# Mutating a nanobody against a Gordonia bronchialis MFS transporter

A tryptophan in a loop between helical stretches marked the site on the target, an MFS transporter from Gordonia bronchialis, of which this sequence may be a single domain. The binder was a nanobody of 124 residues. All structures and effects on binding described here were computed, and none was measured at the bench.

Target sequence: MIFEPEPDDGPVEVSATYRVAEERHDEFLDAMAAVARSRRRTGARNWRLYRSGDEPDRFVEQFIVSSWSEYRRQHRDRWTSYDHDNVARVLAMTGSGEPDEEHLFTTDVR

Starting nanobody: QVQLQQSGGGLVQAGGSLRLSCAASGRTSTIFIMGWFRQAPGKEREFVGGISLVTGRTTYADSVRGRFTISRDDAKATVYLQMNSLKPEDTAVYYCATSGFPHAGRREDYYDIWGQGTQVTVSS

The two are predicted to dock like this:
Amino acid sequence: MIFEPEPDDGPVEVSATYRVAEERHDEFLDAMAAVARSRRRTGARNWRLYRSGDEPDRFVEQFIVSSWSEYRRQHRDRWTSYDHDNVARVLAMTGSGEPDEEHLFTTDVR
Amino acid sequence: QVQLQQSGGGLVQAGGSLRLSCAASGRTSTIFIMGWFRQAPGKEREFVGGISLVTGRTTYADSVRGRFTISRDDAKATVYLQMNSLKPEDTAVYYCATSGFPHAGRREDYYDIWGQGTQVTVSS
């Protein structure tokens, strides 16, 4: 288990949280389709978007990248202004609270 | 390739104010967040605050909330850190940094490009 990941640590599961007012849900879901394509093109697999049952305006995208260094390199080296603009559109729809991102690595349960 | 030019800083008495600037140049169209960090001698670098260049939302460390304000110049990728009610414990080298990660927040490891730092010294 690593508190500060090493470059080769992975796979990494990434979770990004968004809070979106109800009147913008349809627009948000349309915009997230473009974000999903950007994520998949730059190395993400198993991309999913979830809506919280406990907080109906909260959505979470989750995906897996092969390693910590791959996540950082693909984002830094492979994202274009088009990808930036796709994500920016989604962020412009977020309401209160800060967007948050988590990075999870497998750990042994024994 | 982004370059950061920091300016401002200096010596000020406790209770005083300073304003720091950080201008980003080069390929700035992929920046999501600009943040401020500080490092006092012998201590770890810590988050001070940040601003989304997309939404304008700001975040602050608890230790500076209510005293520091981050703003931006919409015409250029420049952010400011207004520091009011300064205390001796605010003495540090202040760094601005940029992130191409949309959700970088307080996490130092998401910030890709760093300025060289600006000394702020608060005397009692």
């Amino acid at each position: 288990m690593i508190f500060e990941p090493e470059p080769d640590d992975g796979p990494v599961e990434v979770s990004a949280t968004y809070r979106v007012a109800e009147e913008r849900h349809d627009e948000f879901l349309d915009a997230m389709a473009a974000v999903a394509r950007s994520r998949r093109r730059t190395g993400a697999r198993n991309w999913r978007l979830y809506r919280s049952g406990d907080e109906p305006d909260r959505f979470v995208e989750q995906f897996i990248v092969s390693s910590w260094s791959e996540y950082r390199r693909q984002h830094r080296d492979r994202w274009t202004s088009y990808d930036h603009d796709n994500v920016a559109r989604v962020l412009a729809m977020t309401g209160s609270g800060e967007p948050d991102e988590e990075h999870l690595f497998t750990t042994d349960v024994r | 390739q982004v370059q950061l030019q920091q300016s401002g800083g200096g010596l000020v008495q406790a209770g005083g104010s300073l304003r720091l600037s950080c201008a980003a140049s080069g390929r700035t169209s992929t920046i999501f967040i600009m943040g401020w960090f500080r490092q006092a001698p012998g201590k770890e670098r810590e988050f001070v605050g940040g601003i989304s260049l997309v939404t304008g939302r700001t975040t602050y460390a608890d230790s500076v909330r209510g005293r520091f304000t981050i703003s931006r110049d919409d015409a250029k990728a420049t952010v400011y850190l207004q520091m009011n009610s300064l205390k001796p414990e605010d003495t540090a080298v202040y760094y601005c940094a940029t992130s191409g990660f949309p959700h970088a927040g307080r996490r130092e490891d998401y910030y890709d490009i760093w300025g060289q730092g600006t000394q702020v010294t608060v005397s009692s």

Numbering runs sequentially along each chain, not by an antibody scheme. That tryptophan, the target's Trp79, joined His84, Val87 and Leu91 around the binder's Phe32 in CDR1. CDR2 lay against the target's Ala88 and Leu91, while CDR3 reached Trp68, Arg72, His75 and Arg76 on a helix and Glu101 and His103 on a strand. Each round started from the best design so far and was compared with it.

## Round 1: Ser29Thr

The predicted change in binding for Ser29Thr was essentially none. This CDR1 serine had hydrogen-bonded to the target's Ser81 and, through its backbone, to His84. Threonine kept only the backbone bond, suggesting that the bond to Ser81 was dispensable. The starting design stayed.

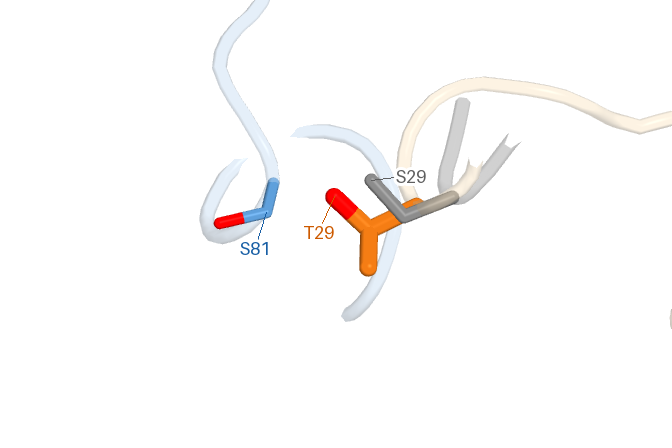
Ser29Thr beside the target's Ser81, with the old side chain gray, the new one orange and target residues blue. These views use one predicted model apiece and draw its polar contacts as dashes; the description keeps to bonds found in a majority of the models.

## Round 2: Phe101Leu and Asp109Val

Together, Phe101Leu and Asp109Val basically left predicted binding as it was. In CDR3, leucine kept the phenylalanine's contact with the target's His75 but traded Arg72 for Tyr71. Valine retained the backbone bond to the target's Arg72 and added contact with Glu4 and Trp68. The effects could have been small or offsetting, and neither mutation was kept.

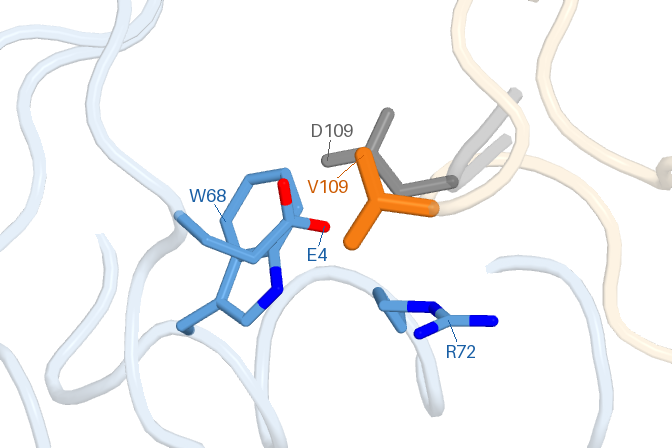
Asp109Val with the target's Glu4, Trp68 and Arg72.

## Round 3: Asp112Trp

For the Asp112Trp variant, modelled binding probably persisted unchanged. The CDR3 aspartate had formed salt bridges with the target's Arg72 and Arg76, whereas tryptophan rested against His75 and Arg76. The broad ring may have compensated for the lost charge pairing. Aspartate stayed.

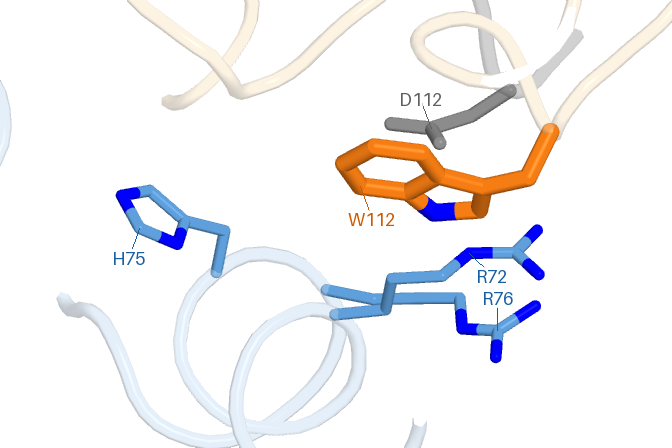
Asp112Trp with the target's Arg72, His75 and Arg76.

## Round 4: Gly100Asn

The Gly100Asn variant showed better predicted binding. Glycine in CDR3 had only grazed the target's His75, and asparagine only grazed His75 and Arg76. Nearby, however, the binder's Phe101 reached the target's Arg76, and its Asp109 formed a salt bridge with Arg72. Replacing a flexible glycine may have steadied the loop. This became the best design so far.

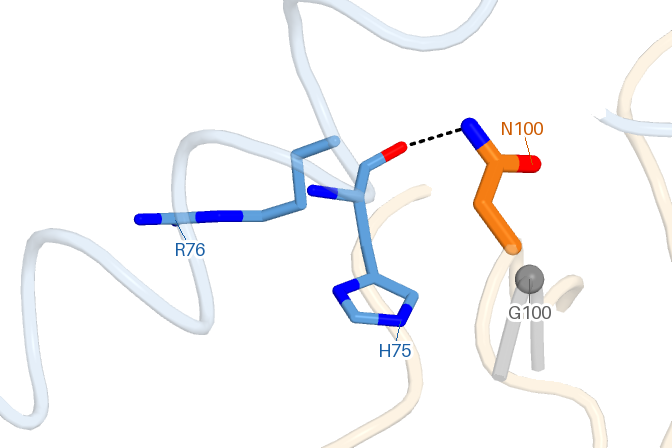
Gly100Asn with the target's His75 and Arg76.

## Round 5: Asp109Ser

Carrying Asp109Ser, the binder was expected to attach about as firmly as before. Aspartate had paired with the target's Arg72 but also sat close to the negatively charged Glu4. Serine gave up the bonds to Arg72 and hydrogen-bonded to Glu4, so losing an attraction may have balanced relieving a repulsion. It was not adopted in this round.

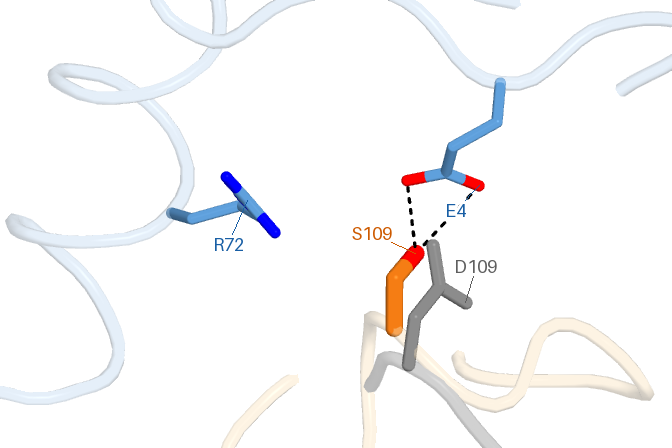
Asp109Ser with the target's Glu4 and Arg72.

## Round 6: Phe32Trp

Phe32Trp produced looser predicted binding than the best design so far. Both rings lay against the target's Trp79, His84, Val87 and Leu91, so the contacts offered no direct explanation. Several contacts shifted elsewhere, perhaps because the larger indole nudged the binder out of position. Phenylalanine was retained.

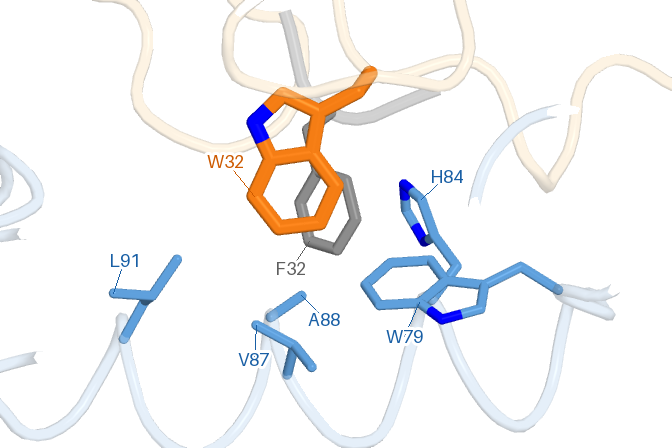
Phe32Trp among the target's Trp79, His84, Val87, Ala88 and Leu91.

## Round 7: His103Phe

For His103Phe, the computed change in binding was negligible. The binder's CDR3 histidine had touched and hydrogen-bonded to the target's Glu101. Phenylalanine spread across the target's Ala16, Tyr18, Leu91, Pro99, Asp100 and Glu101, a partly greasy surface suited to a nonpolar ring. Losing the hydrogen bond, along with the salt bridge from the binder's Asp109 to the target's Arg72, may have offset this. The best design so far stood.

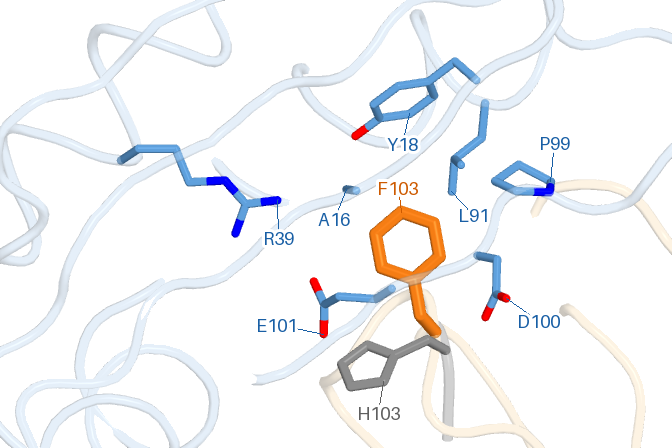
His103Phe with the target's Ala16, Tyr18, Leu91, Pro99 and Glu101.

## Round 8: Tyr110Phe

What Tyr110Phe did was boost predicted binding. In the preceding design, this CDR3 tyrosine had leaned on the target's Trp68 without a hydrogen bond. Phenylalanine met both Trp68 and the target's His103, and the binder's Asn100 settled against His75. Shedding a hydroxyl with no steady partner plausibly let the ring sit closer. The mutation was carried forward alongside Gly100Asn.

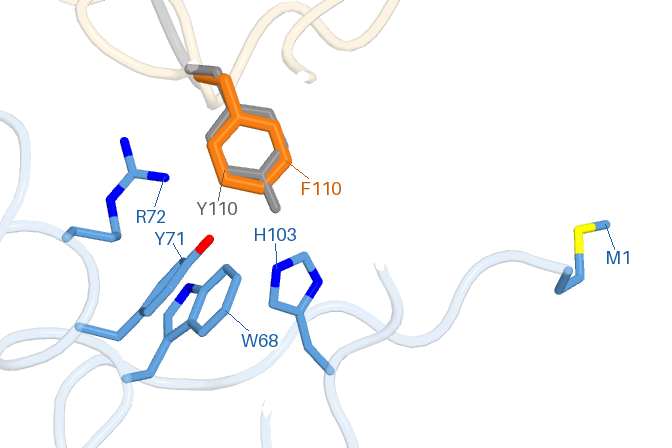
Tyr110Phe with the target's Trp68, Tyr71, Arg72 and His103.

## Round 9: Asn100Val

With Asn100Val, predicted binding most likely held steady. Asparagine had by now hydrogen-bonded to the backbone of the target's His75, while valine simply lay against His75 and Arg76. That bond therefore seemed unnecessary, consistent with the benefit at this position coming from replacing glycine. Asparagine stayed.

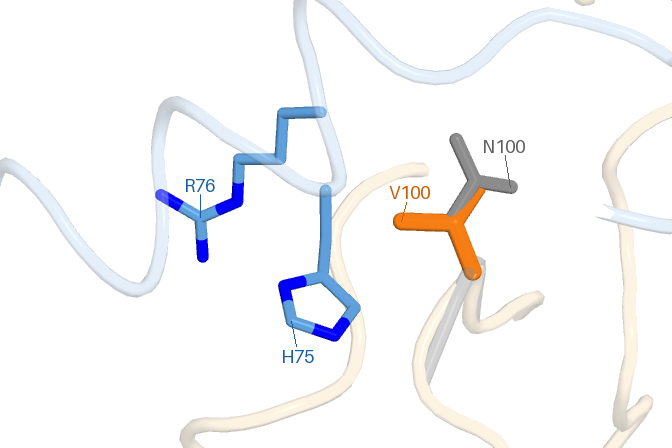
Asn100Val with the target's His75 and Arg76.

## Round 10: Pro102Gly

The Pro102Gly variant showed poorer modelled binding. The CDR3 proline had rested on the target's Pro99, but glycine merely brushed Leu91, and the binder's neighboring Phe101 lost the target's Arg76. Glycine probably cost both nonpolar surface and loop rigidity, and it was discarded.

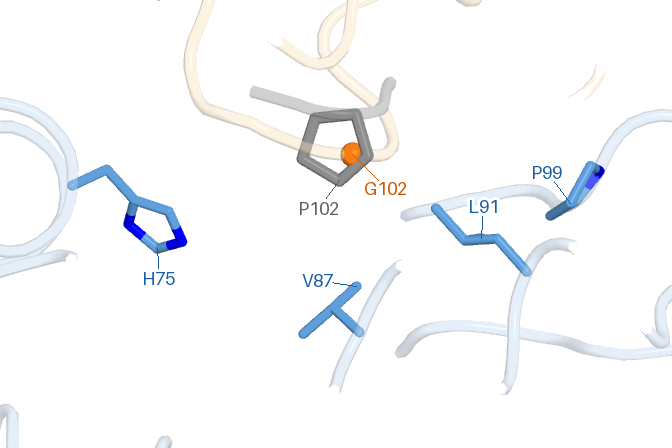
Pro102Gly with the target's His75, Val87, Leu91 and Pro99.

## Round 11: His103Phe and Asp109Ser

With both His103Phe and Asp109Ser, the binder was predicted to attach more firmly. Where histidine had touched the target's Glu101 and His103, phenylalanine covered Ala16, Tyr18, Leu91, Pro99 and Glu101. Serine kept the backbone bond to the target's Arg72, added another to Arg76 and hydrogen-bonded to Glu4.

Each mutation alone had made little difference, but that was before Tyr110Phe. The gain could thus have depended on their pairing or on the new background, and neither could take sole credit. Both were carried forward.

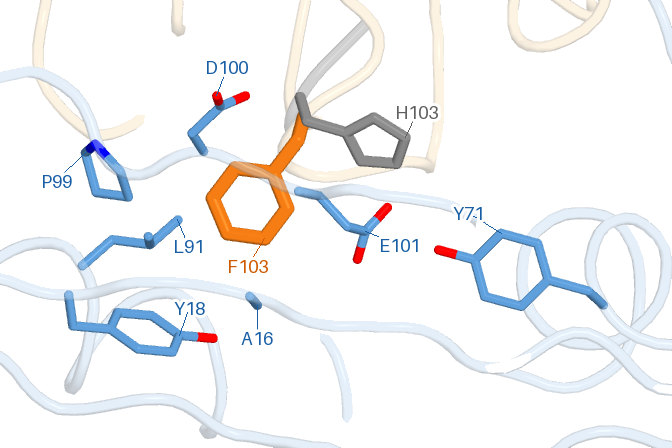
His103Phe with the target's Ala16, Tyr18, Leu91, Pro99 and Glu101.

## Round 12: Ala104Ile and Phe110Leu

Ala104Ile with Phe110Leu gave looser computed binding. In CDR3, alanine had made no lasting contact, and isoleucine only skimmed the target's Glu98. Phe110 had nestled among the target's Trp68, Tyr71, Arg72 and His103, of which leucine reached just Trp68. The binder's Arg107 also lost its salt bridge to the target's Glu4. The missing ring was a plausible cause, though the mutations were not separated. Both were dropped.

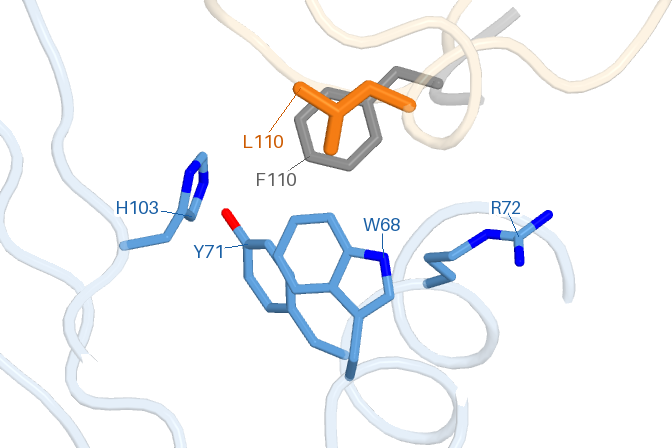
Phe110Leu with the target's Trp68, Tyr71, Arg72 and His103.

## Round 13: Phe101Asp and Arg107Phe

The predicted change for Phe101Asp with Arg107Phe was a decrease in binding. Phe101 had lain along the target's Tyr71, Arg72 and His75. Aspartate kept His75 and hydrogen-bonded to Tyr71, but brought negative charge near the target's Glu101.

In the same loop, Arg107 had touched the target's Ile2 and Trp68, bonded to the backbone of Phe3 and paired with Glu4. Phenylalanine offered only nonpolar contact with Met1, Ile2 and Phe3. Either change could have contributed, and neither was kept.

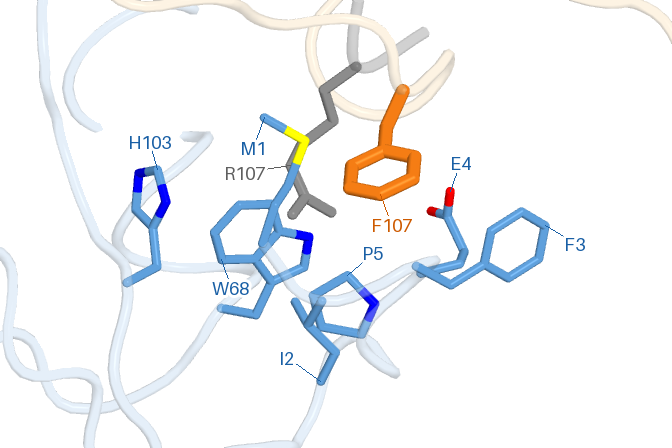
Arg107Phe with the target's Met1, Ile2, Phe3, Glu4 and Trp68.

## Round 14: Ser52Asn and Arg106Ala

Ser52Asn and Arg106Ala together did little to predicted binding. The CDR2 serine had no steady partner, and asparagine scarcely reached the target's Leu91. In CDR3, alanine lost most of the arginine's contact with the target's Ile2. Both positions appeared peripheral, and the best design so far was unchanged.

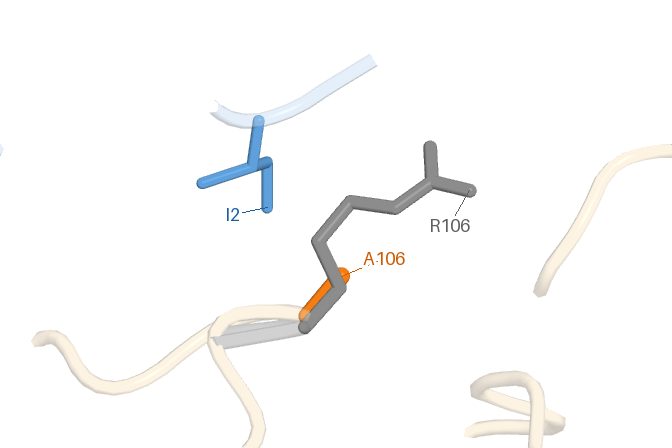
Arg106Ala beside the target's Ile2.

## Round 15: Phe101Asp

For Phe101Asp alone, modelled binding probably deteriorated. Aspartate again lost the ring's contact with the target's Arg72 and approached Glu101, while the binder's Val54 and Phe103 lost the target's Leu91. The hydrogen bond to the target's Tyr71 apparently could not repay the lost surface and like-charge repulsion. This mutation was enough to hurt without Arg107Phe, and it was discarded.

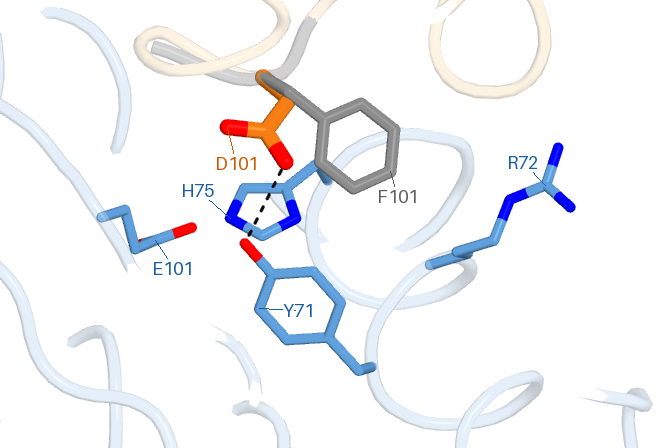
Phe101Asp with the target's Tyr71, Arg72, His75 and Glu101.

## Round 16: Phe101Leu

The Phe101Leu variant showed poorer predicted binding. Leucine touched the same target residues, Tyr71, Arg72 and His75, but the binder's Arg106, Arg107 and Phe110 lost contact with the target's Ile2, Trp68 and Arg72, respectively. A flat ring may have supported the loop better. Leucine had been tolerated in round 2, alongside Asp109Val in the starting design, so the preference seemed to depend on context. Phenylalanine stayed.

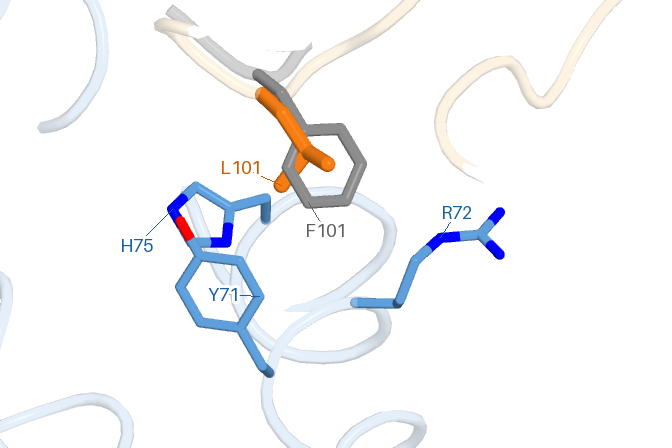
Phe101Leu with the target's Tyr71, Arg72 and His75.

## The resulting design

The overall best came from round 11 and carried Gly100Asn, His103Phe, Asp109Ser and Tyr110Phe, all in CDR3. It was predicted to bind far better than the start, with a confidently modelled interface.

Final sequence: QVQLQQSGGGLVQAGGSLRLSCAASGRTSTIFIMGWFRQAPGKEREFVGGISLVTGRTTYADSVRGRFTISRDDAKATVYLQMNSLKPEDTAVYYCATSNFPFAGRRESFYDIWGQGTQVTVSS

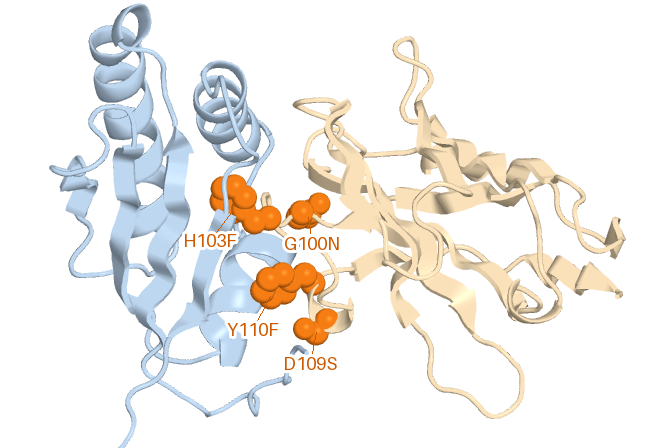
The final complex, with the target pale blue, the binder pale orange and side chains that differ from the start as orange spheres.

## What this target wants from a binder

The predictions favored phenylalanines at the heart of the interface: binder position 32 against the target's Trp79, His84, Val87 and Leu91; position 101 along Tyr71, Arg72 and His75; and position 110 beside Trp68 and His103. Phenylalanine at binder position 103, over the target's Ala16, Tyr18 and Pro99, helped in combination with a small, neutral serine at 109, near the target's Glu4.

They also favored proline at binder position 102 and a side chain at 100, where asparagine and valine performed alike. The binder's Arg107 and Asp112 complemented the target's Glu4 and Arg76, although the arginine was never tested alone and the aspartate proved replaceable in the starting design. Binder positions 29, 52 and 106 tolerated the changes tried.

The predictions argued against tryptophan at binder position 32, glycine at 100 or 102, and aspartate at 101. In the improved loop, they also disfavored leucine at 101 and, less certainly, at 110.